Scientist: The site on this DUF4878 domain-containing protein, from Mycobacteriales, mixes greasy side chains with charged ones and loop backbone. How does a minibinder cover the grease without stranding polar groups away from water?

The target is MRTITSTLAGAVAALALAACSSSDNTTAEGPQQQSAPVVTSSAPAPNSEAALRATLADYYRTVPQRGQWDKAYDYLSPRCQREVDADTLASGMAEAYGPGSGRDFSGEPEYLITMNGDSALVVSKSYDGKGTMKPEQWTFINGAWRLDGC

The starting binder is MSLKEFIESLFGPPDGQENLEEFFKYLFNPINNPDYTKEQIKYLKALKKKVKKIKDPKEKDEYIFKNLKKFLEAKSDEELEELIKKL

Modelled complex:
Amino acid sequence: MRTITSTLAGAVAALALAACSSSDNTTAEGPQQQSAPVVTSSAPAPNSEAALRATLADYYRTVPQRGQWDKAYDYLSPRCQREVDADTLASGMAEAYGPGSGRDFSGEPEYLITMNGDSALVVSKSYDGKGTMKPEQWTFINGAWRLDGC
Amino acid sequence: MSLKEFIESLFGPPDGQENLEEFFKYLFNPINNPDYTKEQIKYLKALKKKVKKIKDPKEKDEYIFKNLKKFLEAKSDEELEELIKKL
Repeated sequence: MRTITSTLAGAVAALALAACSSSDNTTAEGPQQQSAPVVTSSAPAPNSEAALRATLADYYRTVPQRGQWDKAYDYLSPRCQREVDADTLASGMAEAYGPGSGRDFSGEPEYLITMNGDSALVVSKSYDGKGTMKPEQWTFINGAWRLDGC
Repeated sequence: MSLKEFIESLFGPPDGQENLEEFFKYLFNPINNPDYTKEQIKYLKALKKKVKKIKDPKEKDEYIFKNLKKFLEAKSDEELEELIKKL
């Protein structure tokens, strides 16, 4: 079994896109478009599992680990954003997960992910053993993975 | 829909409510995974049988998580054949 994709292009978790140009000038450089890195084939596709894992890590570090509940809104799909305003979401998230909730976000979760094109279900096993393992829908929309299970 | 329900629809309940059986059922649905090999399907069927015997919901979700992680990370059908023996 293998997730096809990732494999080649996507499997690798590198999110750094490096398509510079000169040849070291480089590449770009190049003339060529910035060749060395060009490797565009070496960077994961933007809708890959690797890109999703990077988005999940970025969300987790930005929002629960830092307690920045006002930043959660930016990870929602446009459809979910229309269902709630940002300040209301931030207040509710702080009430559910903020200080006094008993949660410990200092360590990262483990994830189960199954991909289906621009759609993915993600289960998180929390560091503190207290979070839900409810599958969460993420959808690739307008160049980014967005939380879309509303 | 209330704000609490909206937040829980996106992020799950904050109290760790178990829901991993829905993810497991998703994987079993052939519309979602039409290219699963015979060995992948065999693993999932064997896991389903073991999961039905577990009564405690927290123990059940831990068992499902651990063994679905191995399933998703397996690199070959030969690895799956070995993993089935450990279920």

Colleague: It has to match shape and polarity across helices, strands and loops. All structures and effects here are model predictions, unconfirmed by experiment. Each mutant is compared with the parent sequence, the best binder so far.

Scientist: Take F6I, D61F and F71L together. F6, in binder helix 1, rests on target E83, V84, L89 and C150, while D61 and F71 in helix 4 make no steady contact.

Colleague: The predicted effect is strongly negative. The binder shifts, and I6 keeps only V84. F61 reaches target K125, G129 and M133, and L71 stays off the interface. A smaller, branched residue at 6 may loosen helix 1, but the three mutations share the result.

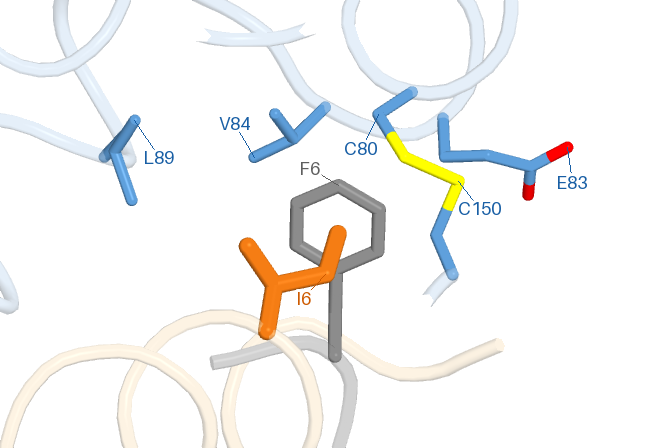
F6I near target E83, V84, L89 and C150, with the old side chain gray, the new one orange and target residues blue. Each close-up shows one of several predicted models, with close polar atoms joined by dashes; a bond that most other predictions lack is treated as absent in the text.

Scientist: What about F65Q? That helix 4 ring lies against target E110, L112, K125 and M133.

Colleague: Strongly negative, and the prediction no longer places the binder with confidence. Glutamine probably cannot replace a flat, nonpolar cover over L112, M133 and the carbon stems of the charged residues.

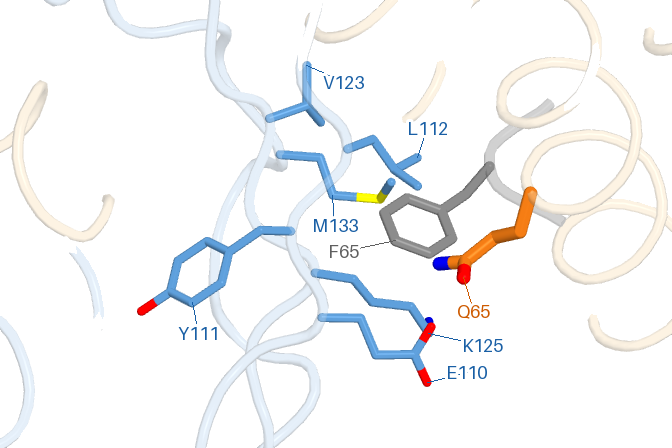
F65Q near target E110, L112, K125 and M133.

Scientist: And F23L? From helix 2, F23 contacts target L112, T114, V123 and P135.

Colleague: The predicted effect is negative. L23 holds no steady contact. Leucine is still greasy, but seems to lack the reach and breadth to span these strands.

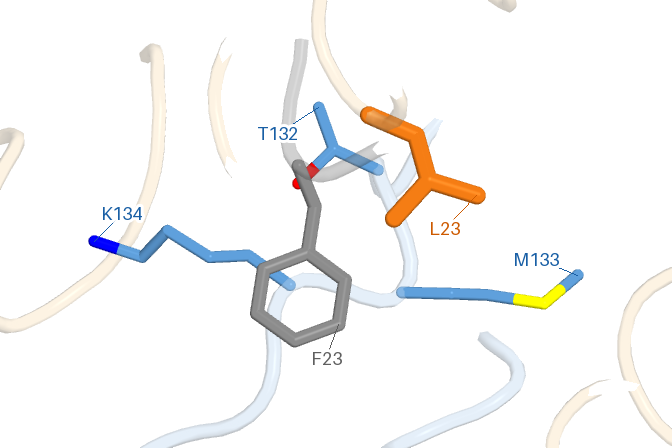
F23L near target T132, M133 and K134, with the old binder overlaid on the new pose.

Scientist: Consider I7D, E8T and E62F. I7 nestles against target L89, G92, M93 and Y97, while E8 grazes K134 and E62 grazes K125.

Colleague: Together their predicted effect is negative. In a shifted pose, D7 loses its contacts, although T8 makes a backbone hydrogen bond to target Y97 and F62 meets K125 and M133. A charge facing that nonpolar helix is a plausible cause, though it is not isolated.

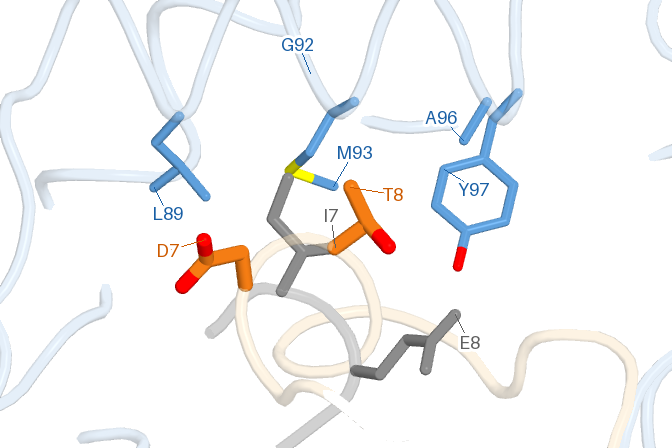
I7D and E8T near target L89, G92, M93 and Y97.

Scientist: How about G16I, F23W and D61L? G16 shares a backbone hydrogen bond with target K130, F23 covers the strand patch, and D61 has no steady partner.

Colleague: The predicted effect is large and negative. The pose changes: I16 only brushes target T132, W23 moves to T132 and M133, and L61 touches M133. Extra bulk may push helix 2 off its patch, but no single mutation can be blamed.

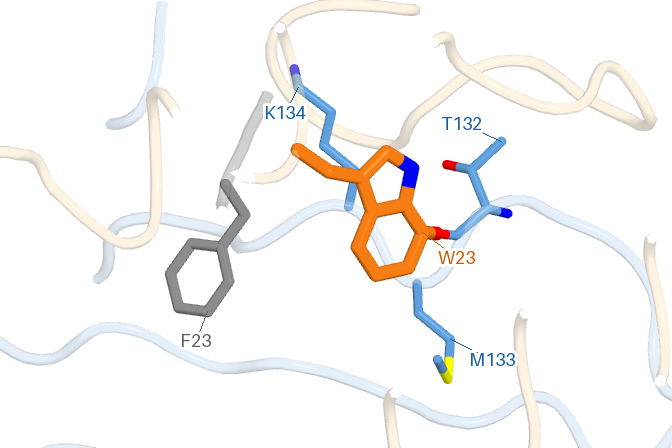
F23W near target T132, M133 and K134, with the old binder overlaid on the new pose.

Scientist: What does F23Y do to the ring sitting on target L112, T114, V123 and P135?

Colleague: Its predicted effect is positive, and it enters the parent sequence. With a shift in pose, Y23 keeps L112, V123 and P135, adds L121 and hydrogen-bonds to T114. Tyrosine probably suits a greasy patch with a polar edge, preserving the ring and adding a hydroxyl.

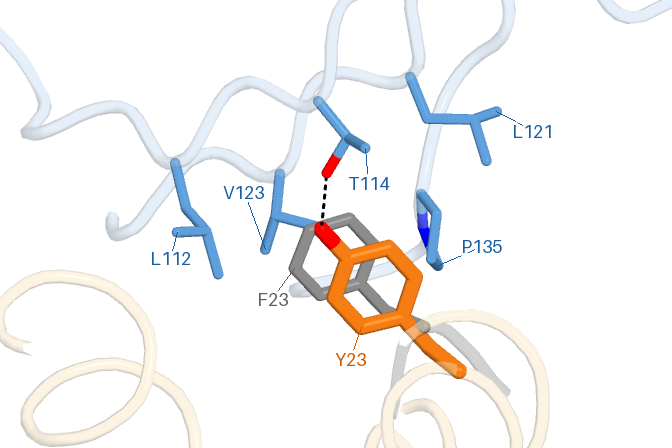
F23Y near target L112, T114, L121, V123 and P135.

Scientist: Then L10G? L10, in helix 1, packs against target L76, L147, G149 and C150.

Colleague: Here the predicted effect is strongly negative. G10 merely skims target E136. Removing the side chain likely leaves a gap, and glycine also tends to weaken helices.

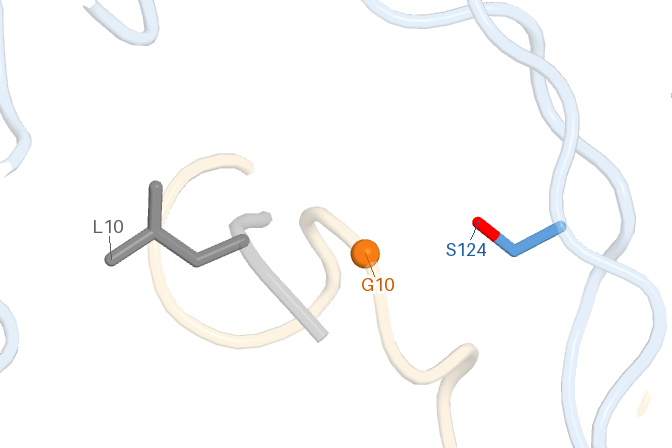
L10G near target S124, with the old binder overlaid on the new pose.

Scientist: And L20I, where the helix 2 leucine touches target V123, M133 and P135?

Colleague: It has a large negative predicted effect. I20 keeps V123 and M133 but loses P135, and as the binder moves, its Y23 leaves target L121. The two residues are equal in size, so branching next to the backbone may be what disturbs the fit.

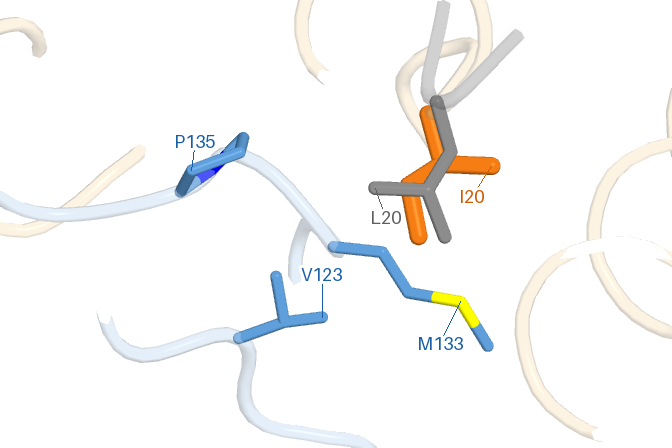
L20I near target V123, M133 and P135.

Scientist: What about K58T? K58 in helix 4 hydrogen-bonds to the backbone of target G129.

Colleague: The prediction is negative. T58 has no steady contact, presumably because threonine is too short to reach that loop.

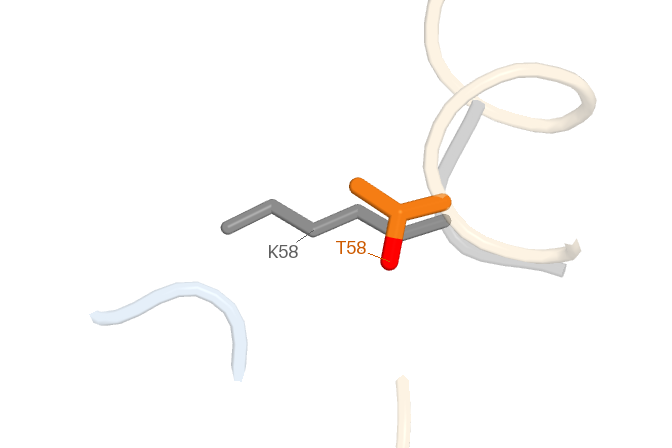
K58T, with the old binder overlaid on the new pose and no target residue close enough to draw.

Scientist: N32K changes a binder loop residue with no steady target contact. What follows?

Colleague: The predicted effect is about neutral, and the parent sequence stays. K32 also finds no partner, so the added charge probably just faces water.

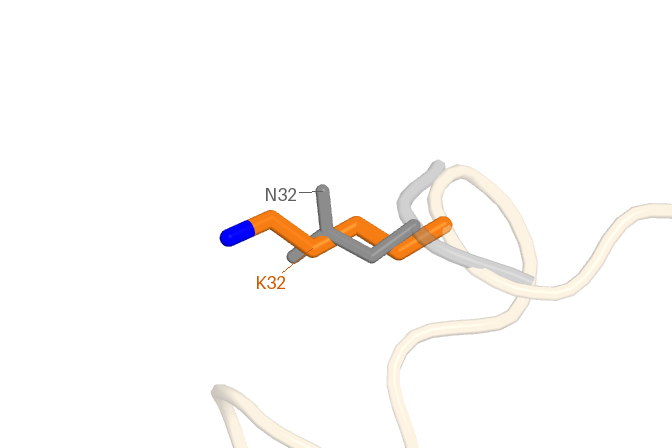
N32K, with no target residue close enough to draw.

Scientist: And Y36E, another loop position without a steady contact?

Colleague: That one comes out negative. E36 gains no partner, while contacts elsewhere are traded, including the loss of binder K58's bond to target G129. The contacts do not clearly explain the result.

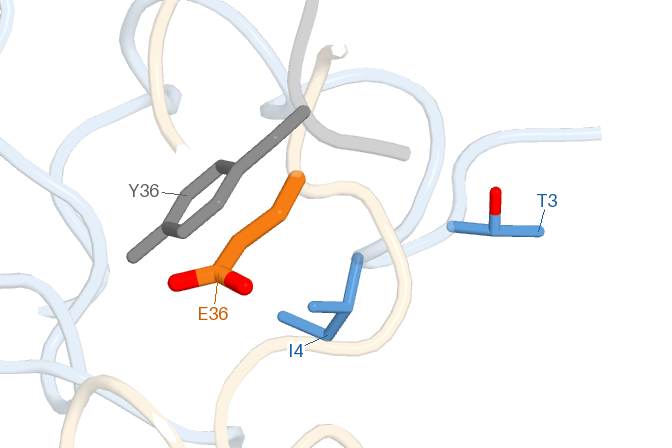
Y36E near target T3 and I4.

Scientist: How does G16S fare? In the present parent, G16 in helix 2 only grazes target G131 and T132.

Colleague: The predicted effect is positive, so S16 joins Y23 in the parent sequence. Serine settles against both residues, and binder F11 gains a backbone hydrogen bond with T132. A small side chain may fill the space beside this loop without crowding it.

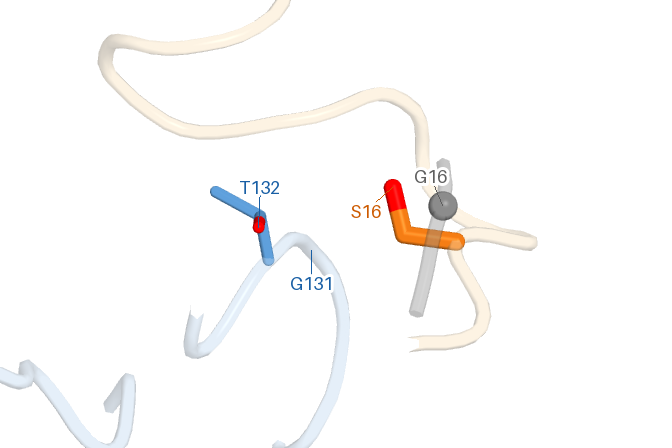
G16S near target G131 and T132.

Scientist: What about Y23N? In this parent, Y23's steady contact is target P135.

Colleague: Strongly negative in the prediction. N23 still touches P135, but the pose shifts and helix 1 rearranges its contacts. The local contact does not explain the loss, though, as with leucine, the missing ring may matter.

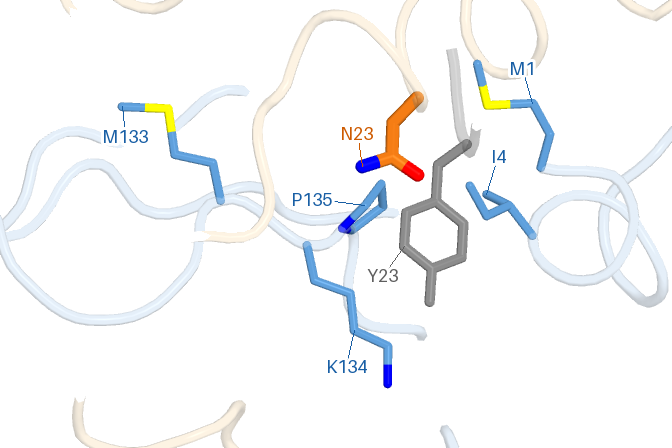
Y23N near target M133, K134 and P135.

Scientist: And L10E, with L10 now resting on target M93 and L147?

Colleague: The predicted effect is negative. E10 keeps M93 and hydrogen-bonds to target Y59, but sits near the like charge of target E136. Binder F6 also loses V84, G149 and C150. In this parent, the new bond apparently does not repay the repulsion and lost packing.

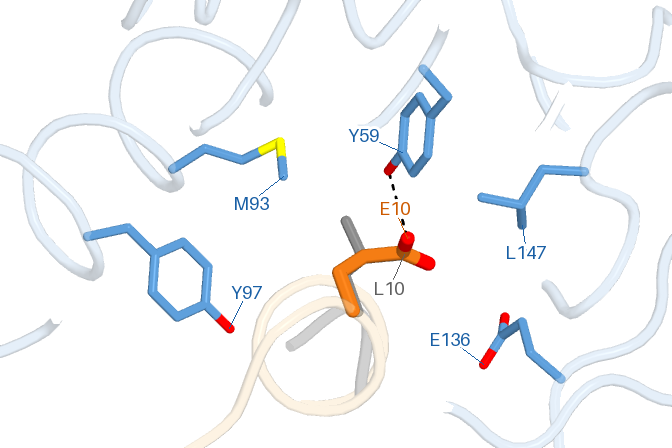
L10E near target Y59, M93, E136 and L147.

Scientist: Take S9N, P14Q and L72Y. S9 brushes target T132 and E136, the loop residue P14 lies on G102, R103 and K130, and L72 touches L112.

Colleague: Their combined predicted effect is strongly negative. The binder shifts, with N9 hydrogen-bonding to target K134, Q14 moving to A96, and Y72 keeping L112 while bonding to T114. Losing proline's rigidity could outweigh the new bonds, but the causes cannot be separated.

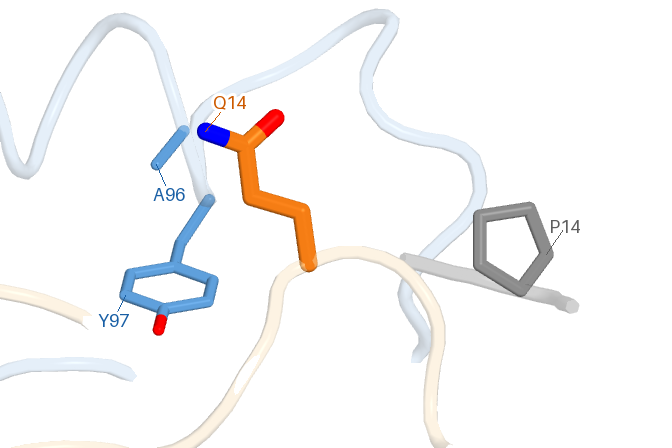
P14Q near target A96 and Y97, with the old binder overlaid on the new pose.

Scientist: How about L3I, P14A and S16A? L3 touches target V84 and T88, P14 touches G102, R103 and K130, and S16 touches G131 and T132.

Colleague: The predicted effect is negative, and large. In the altered pose I3 keeps only T88, A14 moves to A96 and Y97 with a backbone bond to R103, and A16 makes a backbone bond with G131. Both mutants lacking P14 fare badly, which hints that it shapes the loop, but each carries other mutations.

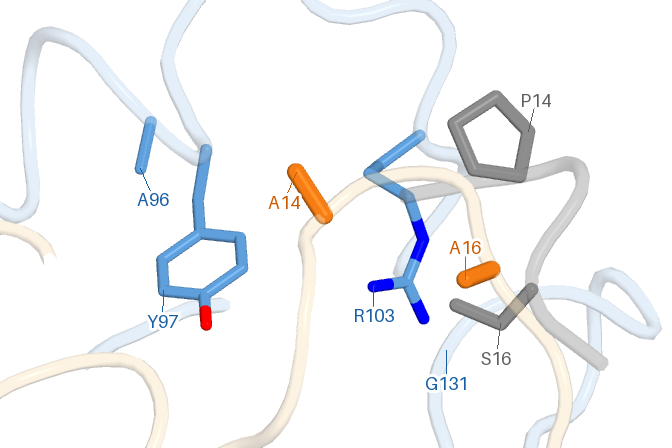
P14A and S16A near target A96, Y97, R103 and G131, with the old binder overlaid on the new pose.

Scientist: And S16D, Y23L and D35N? S16 lies on target G131 and T132, Y23 on P135, and D35 has no steady contact.

Colleague: A strongly negative effect is predicted. L23 keeps P135, but D16 and N35 have no steady partners, and binder residues 11 to 13 lose backbone bonds to the target as the pose moves. A charge at 16 and the lost ring at 23 could both contribute.

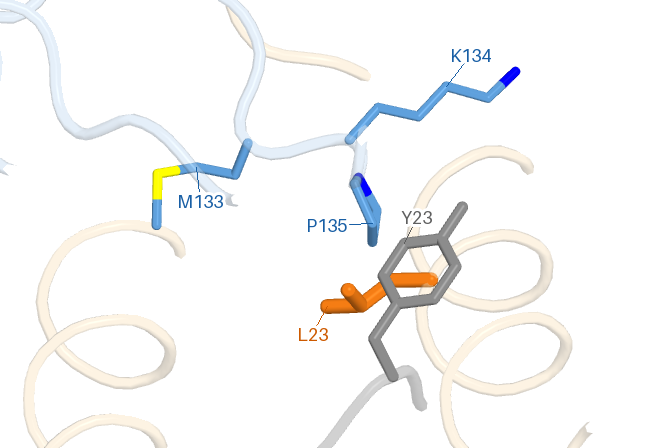
Y23L near target M133, K134 and P135.

Scientist: Consider L10E, F11W and I64Q. L10 touches target M93 and L147, and I64 has no steady contact. F11, in the loop after helix 1, sits among target Y59, Y60, P64, M93, Y97 and F105.

Colleague: The predicted effect is positive, and all three enter the parent sequence. The pose shifts, and W11 keeps those neighbours while adding target V63. E10 again bonds to Y59 near E136, and Q64 stays off the interface. Since L10E alone is negative, its companions presumably offset it or change its setting. Tryptophan filling the aromatic pocket more fully is a likely contributor, but it is not isolated.

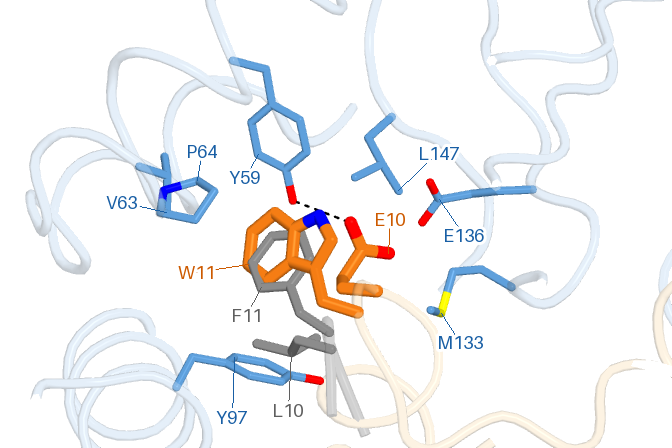
F11W and L10E near target Y59, V63, P64, Y97 and E136.

Scientist: What about L3N, F6M and L27Y? L3 contacts target V84, T88 and L89, F6 contacts L76, L89, L147 and C150, and L27 grazes T114.

Colleague: The predicted effect is strongly negative. The binder shifts, N3 bonds to the backbone of target D85, and Y27 reaches L121. However, N3, M6 and binder I7 all lose L89. Uncovering that leucine may be the cost, though the mutations share the result.

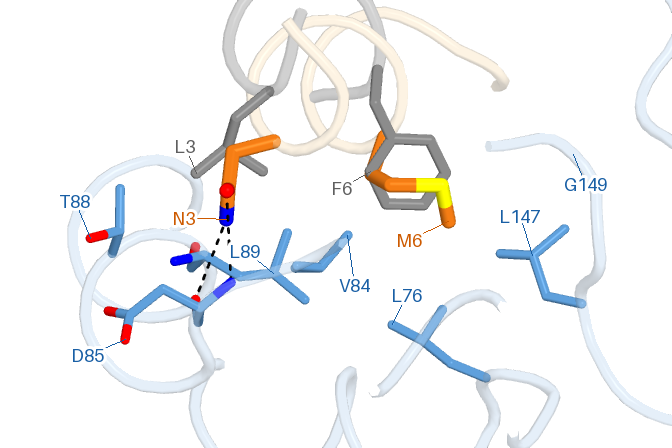
F6M and L3N near target L76, V84, D85, L89 and L147.

Scientist: Which design comes out best overall?

Colleague: The one carrying L10E, F11W, G16S, F23Y and I64Q. It is predicted to be far better than the start, with a confidently modelled interface.

Its sequence is MSLKEFIESEWGPPDSQENLEEYFKYLFNPINNPDYTKEQIKYLKALKKKVKKIKDPKEKDEYQFKNLKKFLEAKSDEELEELIKKL

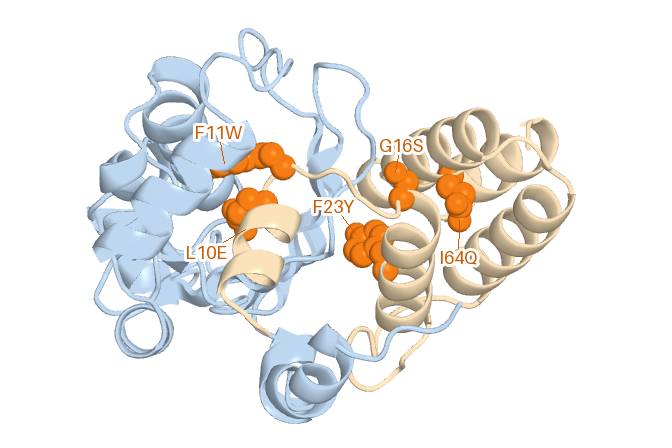
The final complex, with the target pale blue, the binder pale orange and side chains that differ from the start as orange spheres.

Scientist: So what does this target want from a binder?

Colleague: The predictions favor covering two nonpolar regions. On one, binder L3, F6 and I7 surround target L89, while W11 fills the pocket around Y59, M93 and Y97, though mutations at these positions all come in groups. On the other, Y23 and F65 lay rings across the strands around target L112, flanked by binder L68 and L72, with Y23's hydroxyl meeting T114.

Between them, the predictions favor a small serine at 16 beside target T132, leucine at 20 and, less certainly, proline at 14. Polar contacts line the edges, including salt bridges from binder E22, E62 and K69 to target K134, K125 and E110, respectively. The predictions argue against losing the rings at 23 or 65, glycine at 10, isoleucine at 20, threonine at 58 and glutamate at 36. Glutamate at 10, close to target E136, comes out ahead only in the company of W11 and Q64.